The surface that this nanobody covers on the Enterocin A immunity protein of Streptococcus is largely helical and rich in aromatic side chains. All structures and effects on binding described here are computed rather than measured. Numbering runs sequentially along each chain and follows no antibody scheme.

The target sequence is: MLFTKNRKKRDEYYQQIDRIYNNDSIIISSKLREELLTSAKGLQKGDQISYLAFKLYPFVCDEVLKNKSDELISFKKYLEKTRWKYYWGSVVRA

The starting nanobody is: EVQLVESGGGLVQPGRSLTLSCAASGFASGIIVDGWYRQAPGKQRELVAAIIEDKTLYADSVKGRFTISRDNAKNSIYLQMNSLRPEDTALYYCARFIFDPYRSNEVYWGQGTQVTVSS

Folding the sequences together gives this model.
């Protein structure tokens, strides 16, 4: 079902952000907090998940360099996989 | 601004090979994806191959026969076309996509180079 598949992917993206934003055991910069909220707002407005991942990815990369945690590293890997769909999708549709 | 100039097209017999080259000029920052597209008369333009960093994507019709590569030092993109068939006859374009999370994405196209595969 189109709605079910799209909803599952959107719920997963939100859960990934929520897992970082609301985890008191992870210290994140105020800049990453801002960008996480911006990404969640984009999700609420219906923006494409792969585009949102593309936009958020560099901020998470910067954070991992400062504060290596398993949660941040896992989130970076999720965004890396998710953002590649944006590049390939853009090129294929051209 | 980026400029792209294709070369290497021509008339070749079936089963032969050609190498297309795309010379890029101008500086760009961001994530760069380069691709080769083709358009035959009366058909829609189609992606042939694309490359980003060390990853590639090919159209099913060319897998195993065509190879895309990129030489960052020369700012050049190549398409090695082996075992050419008449259905590969088309105008071939290179394109450069620039993805920047802080700015609008950009795409640049070359003027194209003709490949004709005929007996």
């Amino acid at each position: 079902m189109l709605f079910t598949k799209n909803r599952k992917k959107r719920d997963e993206y939100y859960q990934q952000i929520d897992r970082i934003y609301n985890n008191d055991s992870i210290i994140i910069s105020s800049k990453l907090r801002e960008e996480l909220l911006t990404s969640a707002k984009g999700l609420q407005k219906g923006d494409q998940i792969s585009y949102l991942a593309f936009k958020l990815y560099p901020f998470v990369c910067d954070e991992v360099l400062k504060n290596k945690s398993d949660e941040l590293i896992s989130f970076k890997k999720y965004l890396e996989k998710t953002r590649w769909k944006y590049y390939w999708g853009s090129v294929v549709r051209a | 601004e980026v400029q792209l100039v294709e070369s290497g097209g021509g008339l070749v017999q079936p089963g032969r090979s050609l190498t297309l080259s795309c010379a890029a000029s101008g500086f760009a920052s961001g994530i760069i994806v380069d691709g080769w597209y083709r358009q035959a008369p009366g058909k829609q333009r189609e992606l042939v191959a694309a490359i980003i960093e060390d990853k590639t994507l090919y159209a099913d019709s060319v897998k195993g026969r065509f190879t895309i590569s990129r030489d960052n030092a020369k700012n050049s993109i190549y398409l090695q076309m082996n075992s050419l068939r008449p259905e590969d006859t088309a105008l071939y374009y290179c394109a450069r996509f620039i993805f920047d999370p802080y700015r609008s994405n950009e795409v640049y196209w070359g003027q194209g180079t003709q490949v004709t595969v005929s007996s």

One part of the site runs from W84 to A94 of the target. The binder's CDR2 covers W84 and W88 with A50, I52, K55 and L57, while I31 and V33 of CDR1 meet Y87 and V91. Framework residues Y37, L47 and W109 join F97 of CDR3 around the target's V91, V92 and A94. Further along CDR3, F99, P101 and Y102 reach a second helical patch, formed by the target's F54, K55, P58 and F59. Each candidate is made from the baseline, the best design so far, and compared with it.

In a word, the prediction for I31->M/F97->V/D100->F is worse. Methionine keeps the contact with target Y87, and position 100 still only grazes target F54, but valine at 97 holds target V91 without reaching A94. The binder's P101 also loses its backbone hydrogen bond to target K55. Either loss may contribute.

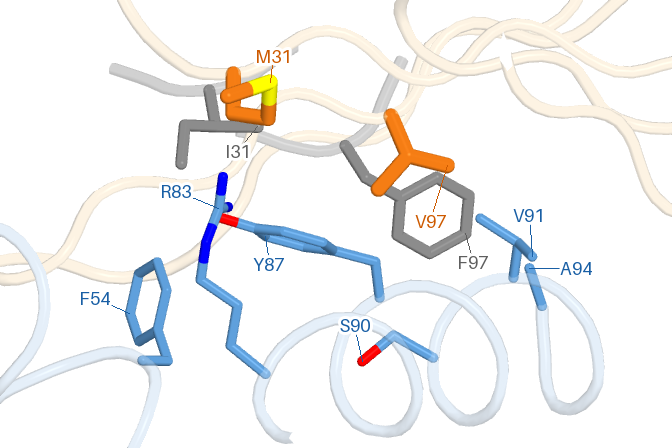
F97->V and I31->M near target Y87, V91 and A94, with old side chains gray, new ones orange and target residues blue. Each close-up shows one of several predicted models, with close polar atoms joined by dashes; the discussion ignores those that don't recur across predictions.

Predicted binding for F99->R/Y102->F is far worse than the baseline's. The binder's F99 lies against target F54, Y86, Y87 and S90, and its Y102 against F59. The candidate cannot be placed reliably, so its contacts are unknown, but a charge in that aromatic cluster is a plausible cause.

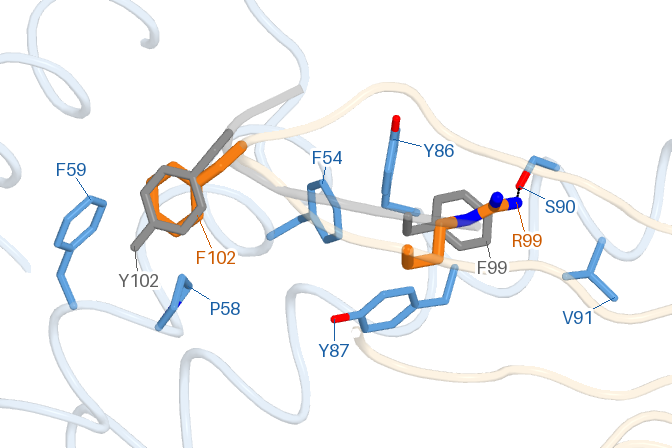
F99->R and Y102->F with target F54, F59, Y86 and Y87.

Once E53->G/D100->N is introduced, the modelled interaction strengthens. Position 53 has no stable contact before or after, and asparagine at 100 brushes target F54 just as aspartate does, so the contacts do not explain the gain. Both replacements remove a negative charge, which may matter, and both enter the baseline.

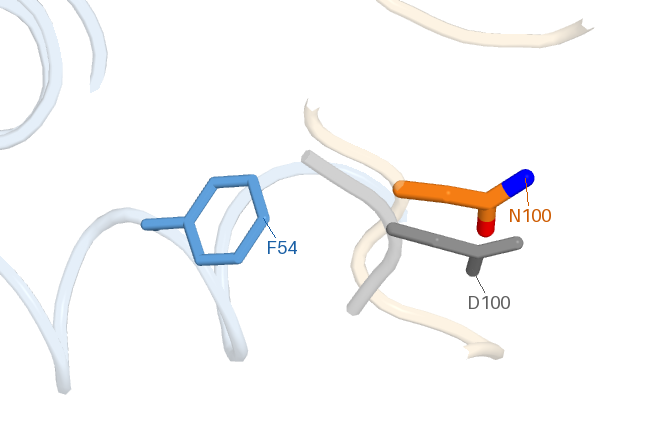
D100->N beside target F54.

The computed verdict on I52->L/K55->R/L57->K is simply worse. Leucine keeps target W84, Y87 and W88, arginine stays on W84, and lysine at 57 adds V92 to its contact with W88. With no partner lost, the cost may lie in altered shape or in bringing a charge against a hydrophobic surface.

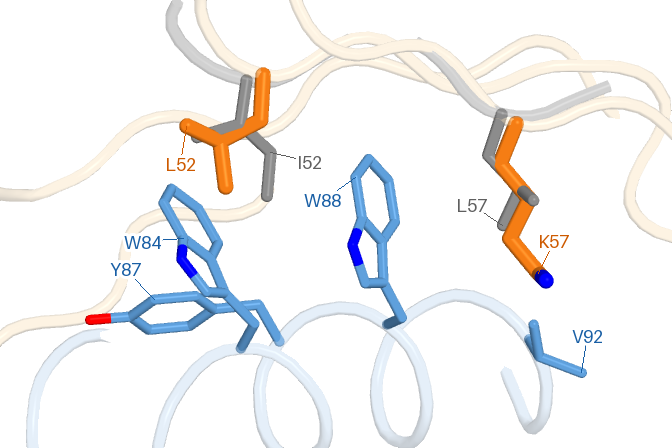
I52->L and L57->K with target W84, Y87, W88 and V92.

Affinity for the target with K55->W/T56->M is expected to fall below the baseline's. Tryptophan takes over the lysine's contact with target W84, and position 56 remains at the fringe of W88. The larger hydrophobic side chains find no new partners, though the contacts give no clear reason for the decline.

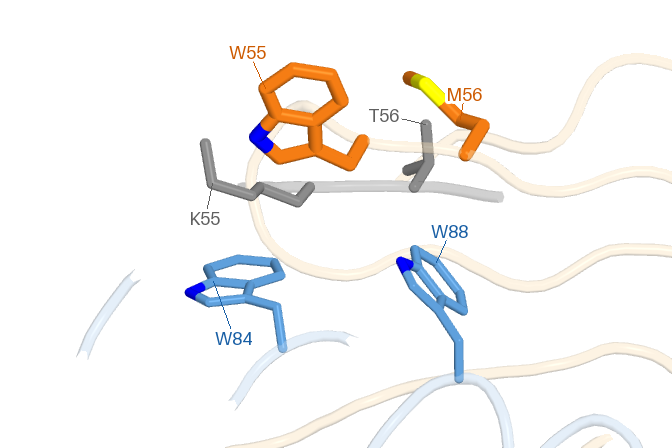
K55->W and T56->M beside target W84 and W88.

With I52->L/P101->K in place, the predicted interaction weakens sharply, and no dependable binding arrangement emerges. In the baseline, I52 touches target W84, Y87 and W88, while P101 rests on target F54, K55 and P58. Proline restricts the backbone, so its loss may loosen CDR3, although the leucine could share the blame.

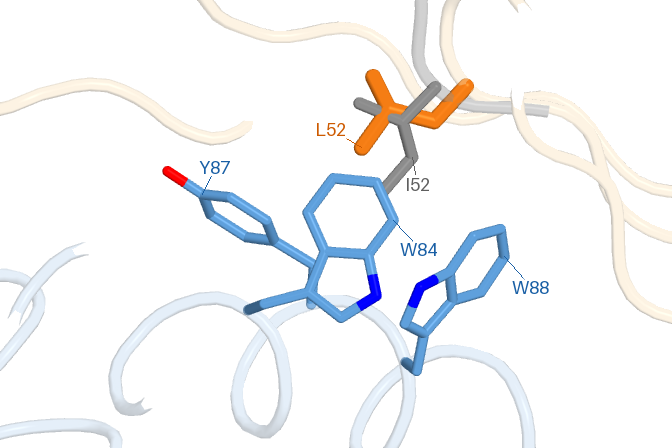
I52->L among target W84, Y87 and W88.

Put briefly, the prediction for F97->L/F99->Y is far worse. The baseline's F97 covers target V91 and A94, and its F99 sits among F54, Y86, Y87 and S90, but the candidate's position is uncertain. Tyrosine adds only a hydroxyl, which that pocket may be unable to accommodate. Its effect cannot be separated here from the leucine's.

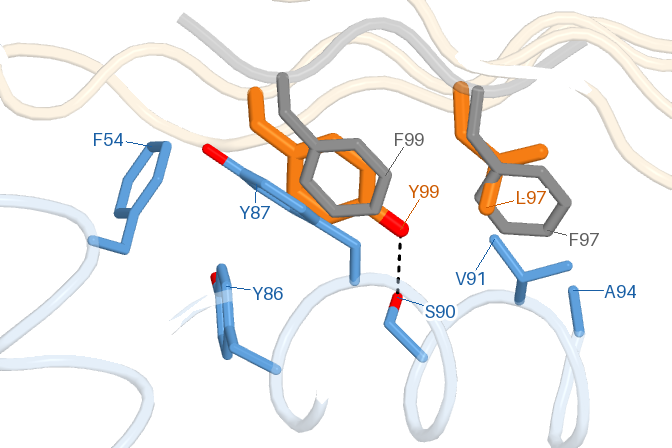
F99->Y and F97->L with target F54, Y86, Y87, S90 and V91.

Modelled binding for L57->K/F97->I/V107->L is worse than the baseline's. Lysine again touches target W88 and V92, isoleucine keeps V91 but gives up A94, and position 107 has no lasting contact either way. The binder's A50 also leaves target W88. Thinner hydrophobic cover at W88 and A94 is a reasonable explanation.

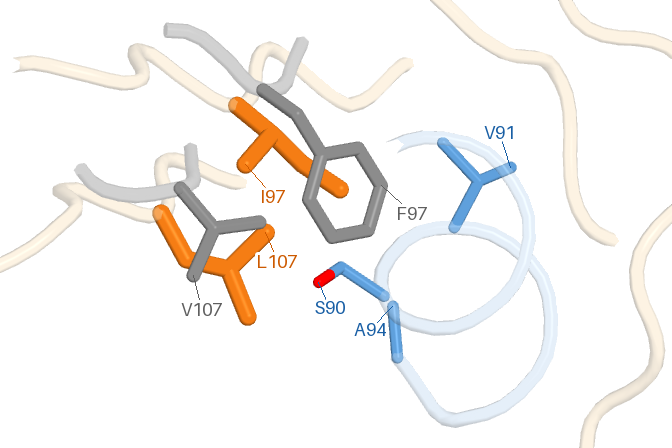
F97->I and V107->L, shown with target S90, V91 and A94.

Once I31->L/A50->L/Y102->W is made, the computed interaction weakens greatly. The original residues meet target Y87, W88, and the pair P58 and F59, respectively, whereas the candidate yields no trustworthy complex. The side chains at 50 and 102 both grow, so crowding is possible.

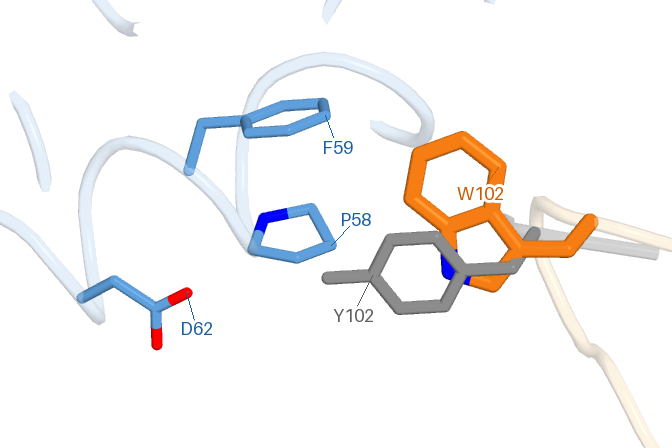
Y102->W near target P58, F59 and D62.

One word sums up the forecast for F97->M/P101->A: worse. Methionine retains target V91 and A94 and adds S90. Alanine preserves the backbone hydrogen bond to target K55 and the packing against K55 and P58, but loses F54, while the binder's A50 parts from W88. The proline ring may therefore supply packing that a methyl group cannot.

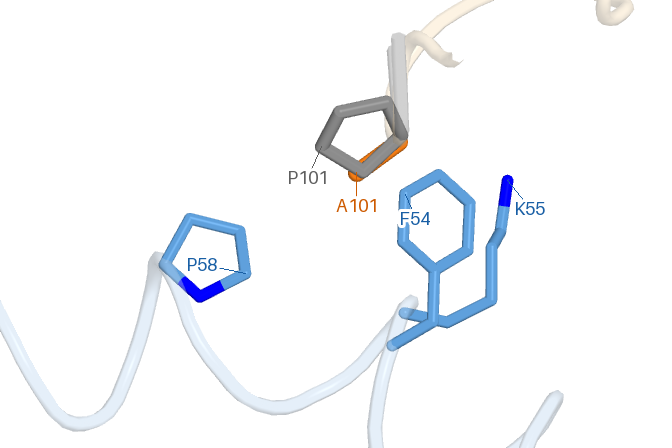
P101->A against target F54, K55 and P58.

Predicted affinity for I52->P/K55->R lies far below the baseline's. Proline stays on target W84 and W88 but no longer reaches Y87, and arginine keeps W84. The change in contacts is small for so large a drop, which may instead reflect proline's constraint on the CDR2 backbone or a poor fit of arginine.

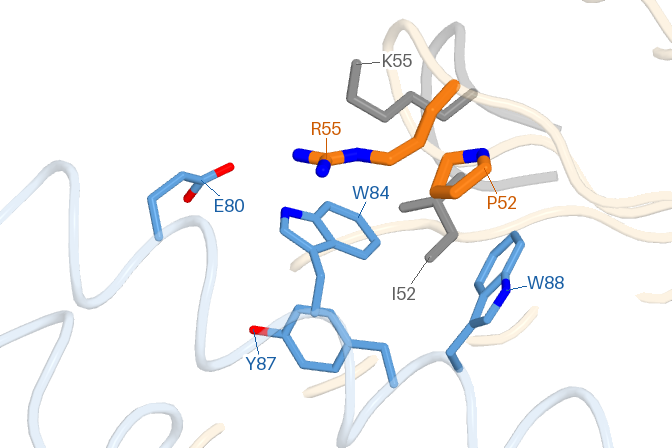
I52->P and K55->R with target E80, W84, Y87 and W88.

When I52->G/F97->L/E106->K is introduced, the modelled interaction strengthens. Glycine only skims target W84 and W88, leucine holds V91 without A94, and position 106 has no stable contact. However, the binder's V33 now reaches target W84, and its K55 reaches W88. Removing the side chain at 52 may let these neighbours settle onto the tryptophans, though no replacement is tested alone. All three pass into the baseline.

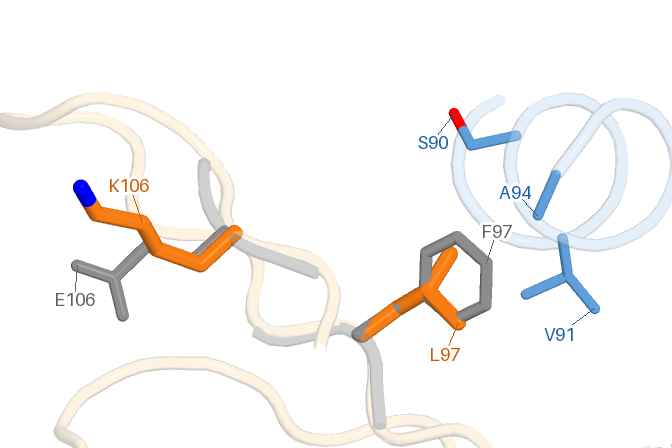
F97->L and E106->K, shown with target S90, V91 and A94.

In short, I31->Y/V33->Y/F99->D is predicted to be far worse, and its placement is unresolved. The baseline's I31 meets target Y87 and its V33 meets W84 and V91, where tyrosines may be too bulky. Aspartate at 99 would also exchange a ring for a charge among target F54, Y86 and Y87, and burying a charge is generally costly.

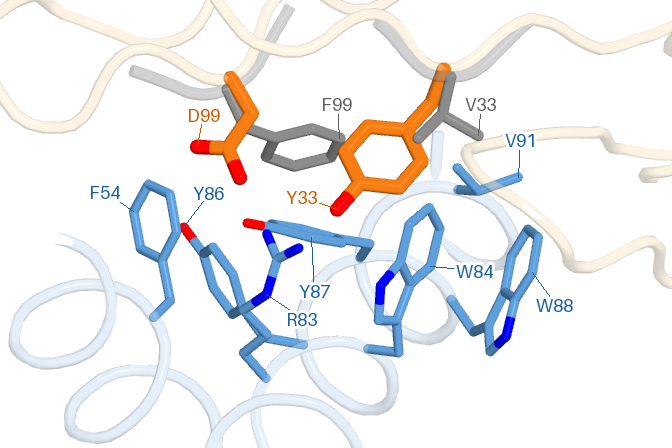
V33->Y and F99->D, laid onto the earlier design's pose, with target F54, W84, Y86, Y87 and V91.

Expected binding for S29->F/L97->F is about equal to the baseline's. Position 29 finds no steady partner with either side chain, and phenylalanine at 97 regains target A94 alongside V91. That extra contact brings no evident benefit in this pairing, and neither replacement is kept.

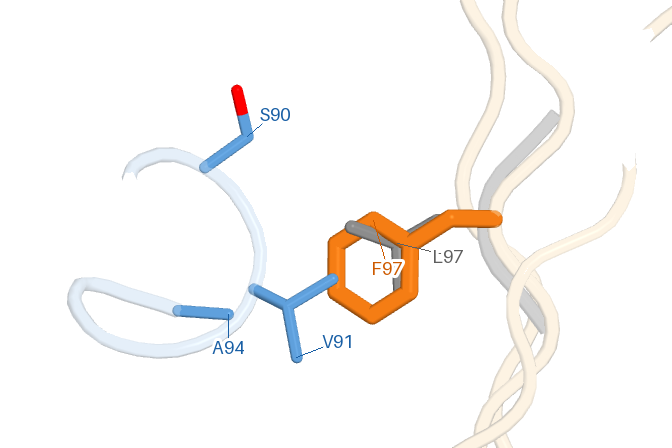
L97->F beside target S90, V91 and A94.

After I31->T/G52->Y/N100->P, the predicted interaction weakens severely. In the baseline, I31 lies on target Y87, while G52 and N100 scarcely meet the target. The candidate has no reliable placement to compare. Tyrosine may crowd the space beside target W84 and W88, and proline may distort CDR3.

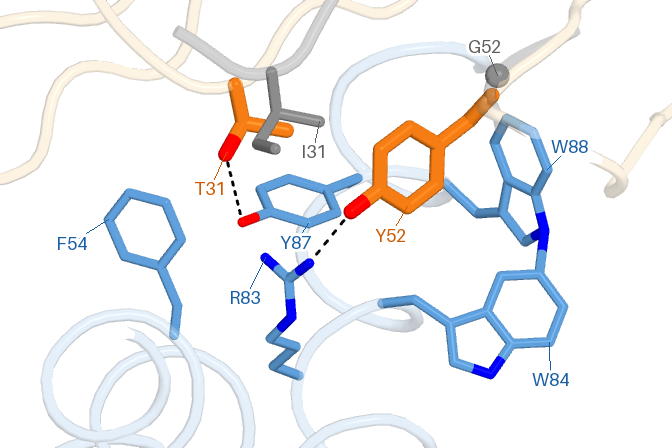
I31->T and G52->Y with target R83, W84, Y87 and W88.

The computed verdict on K55->R/L97->I takes two words: far worse. The binder's K55 forms a salt bridge with target E80 in the baseline, and arginine loses it while staying on W84 and W88. Isoleucine touches target V91 as leucine does, but branches closer to the backbone. Either difference could matter, even though both replacements look conservative.

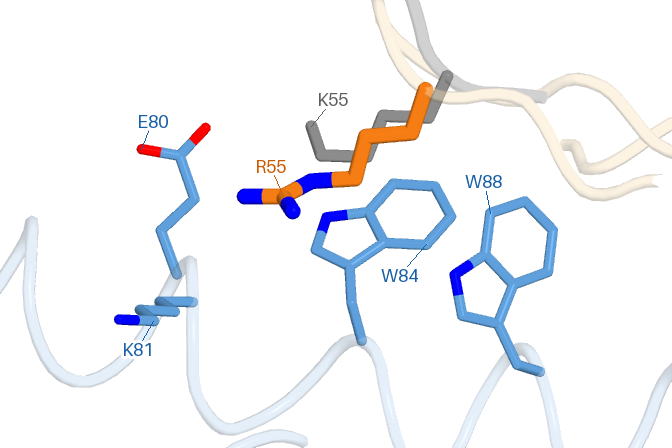
K55->R near target E80, K81, W84 and W88.

Predicted binding for I31->T/L97->F is better than the baseline's. Threonine keeps target Y87, adds W84 and forms a hydrogen bond with R83, plausibly through the hydroxyl that isoleucine lacks. Phenylalanine recovers target A94, and the binder's V33 gains W88. Since L97->F makes little difference alongside S29->F, threonine is the likelier source of the gain, although the two may cooperate. Both are kept.

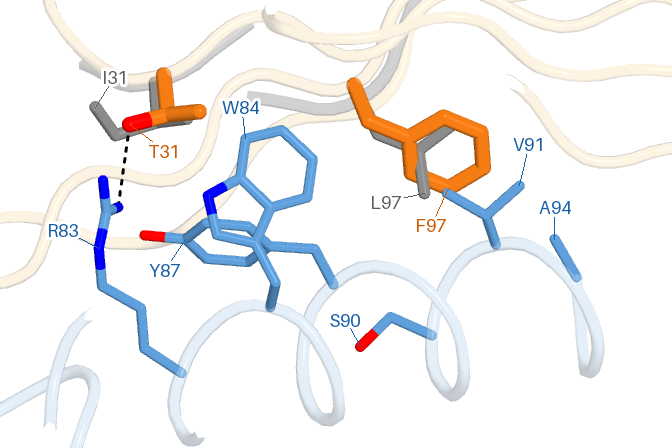
I31->T and L97->F with target R83, W84, Y87, V91 and A94.

This candidate is the best overall and is predicted to bind far better than the starting nanobody, with a confidently modelled interface. It carries I31->T/I52->G/E53->G/D100->N/E106->K, position 97 having returned to phenylalanine.

Its sequence is: EVQLVESGGGLVQPGRSLTLSCAASGFASGTIVDGWYRQAPGKQRELVAAIGGDKTLYADSVKGRFTISRDNAKNSIYLQMNSLRPEDTALYYCARFIFNPYRSNKVYWGQGTQVTVSS

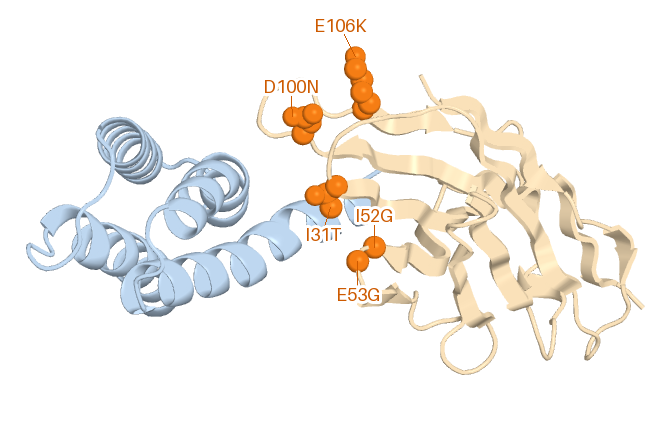
The whole final complex, with the target pale blue, the binder pale orange and the side chains that differ from the start as orange spheres.

Against this target, the predictions favor a CDR3 that keeps F99 among the target's F54, Y86, Y87 and S90, P101 on F54, K55 and P58, and Y102 on P58 and F59. Every candidate altering one of these binder positions fares worse, though always with other replacements present. Binder position 97 suits phenylalanine or leucine over target V91, whereas valine, isoleucine and methionine appear only in poorer candidates. The binder's Y37 and N105 provide hydrogen bonds to the backbone of target V91 and to Y86, and its L47 and W109 add hydrophobic cover, but none of these is varied.

Around the target's W84 and W88, the predictions favor compact binder residues: valine at 33, alanine at 50, glycine at 52, and a threonine at 31 that can also bond to target R83. Lysine at 55 and leucine at 57 complete the binder's cover. Removing its acidic residues at 53, 100 and 106 accompanies gains, without a direct contact to explain them. The choices to avoid, as far as combined replacements can show, are charge or added polarity at 99, extra bulk at 33 and 50, proline or tyrosine at 52, arginine or tryptophan at 55, and lysine at 57.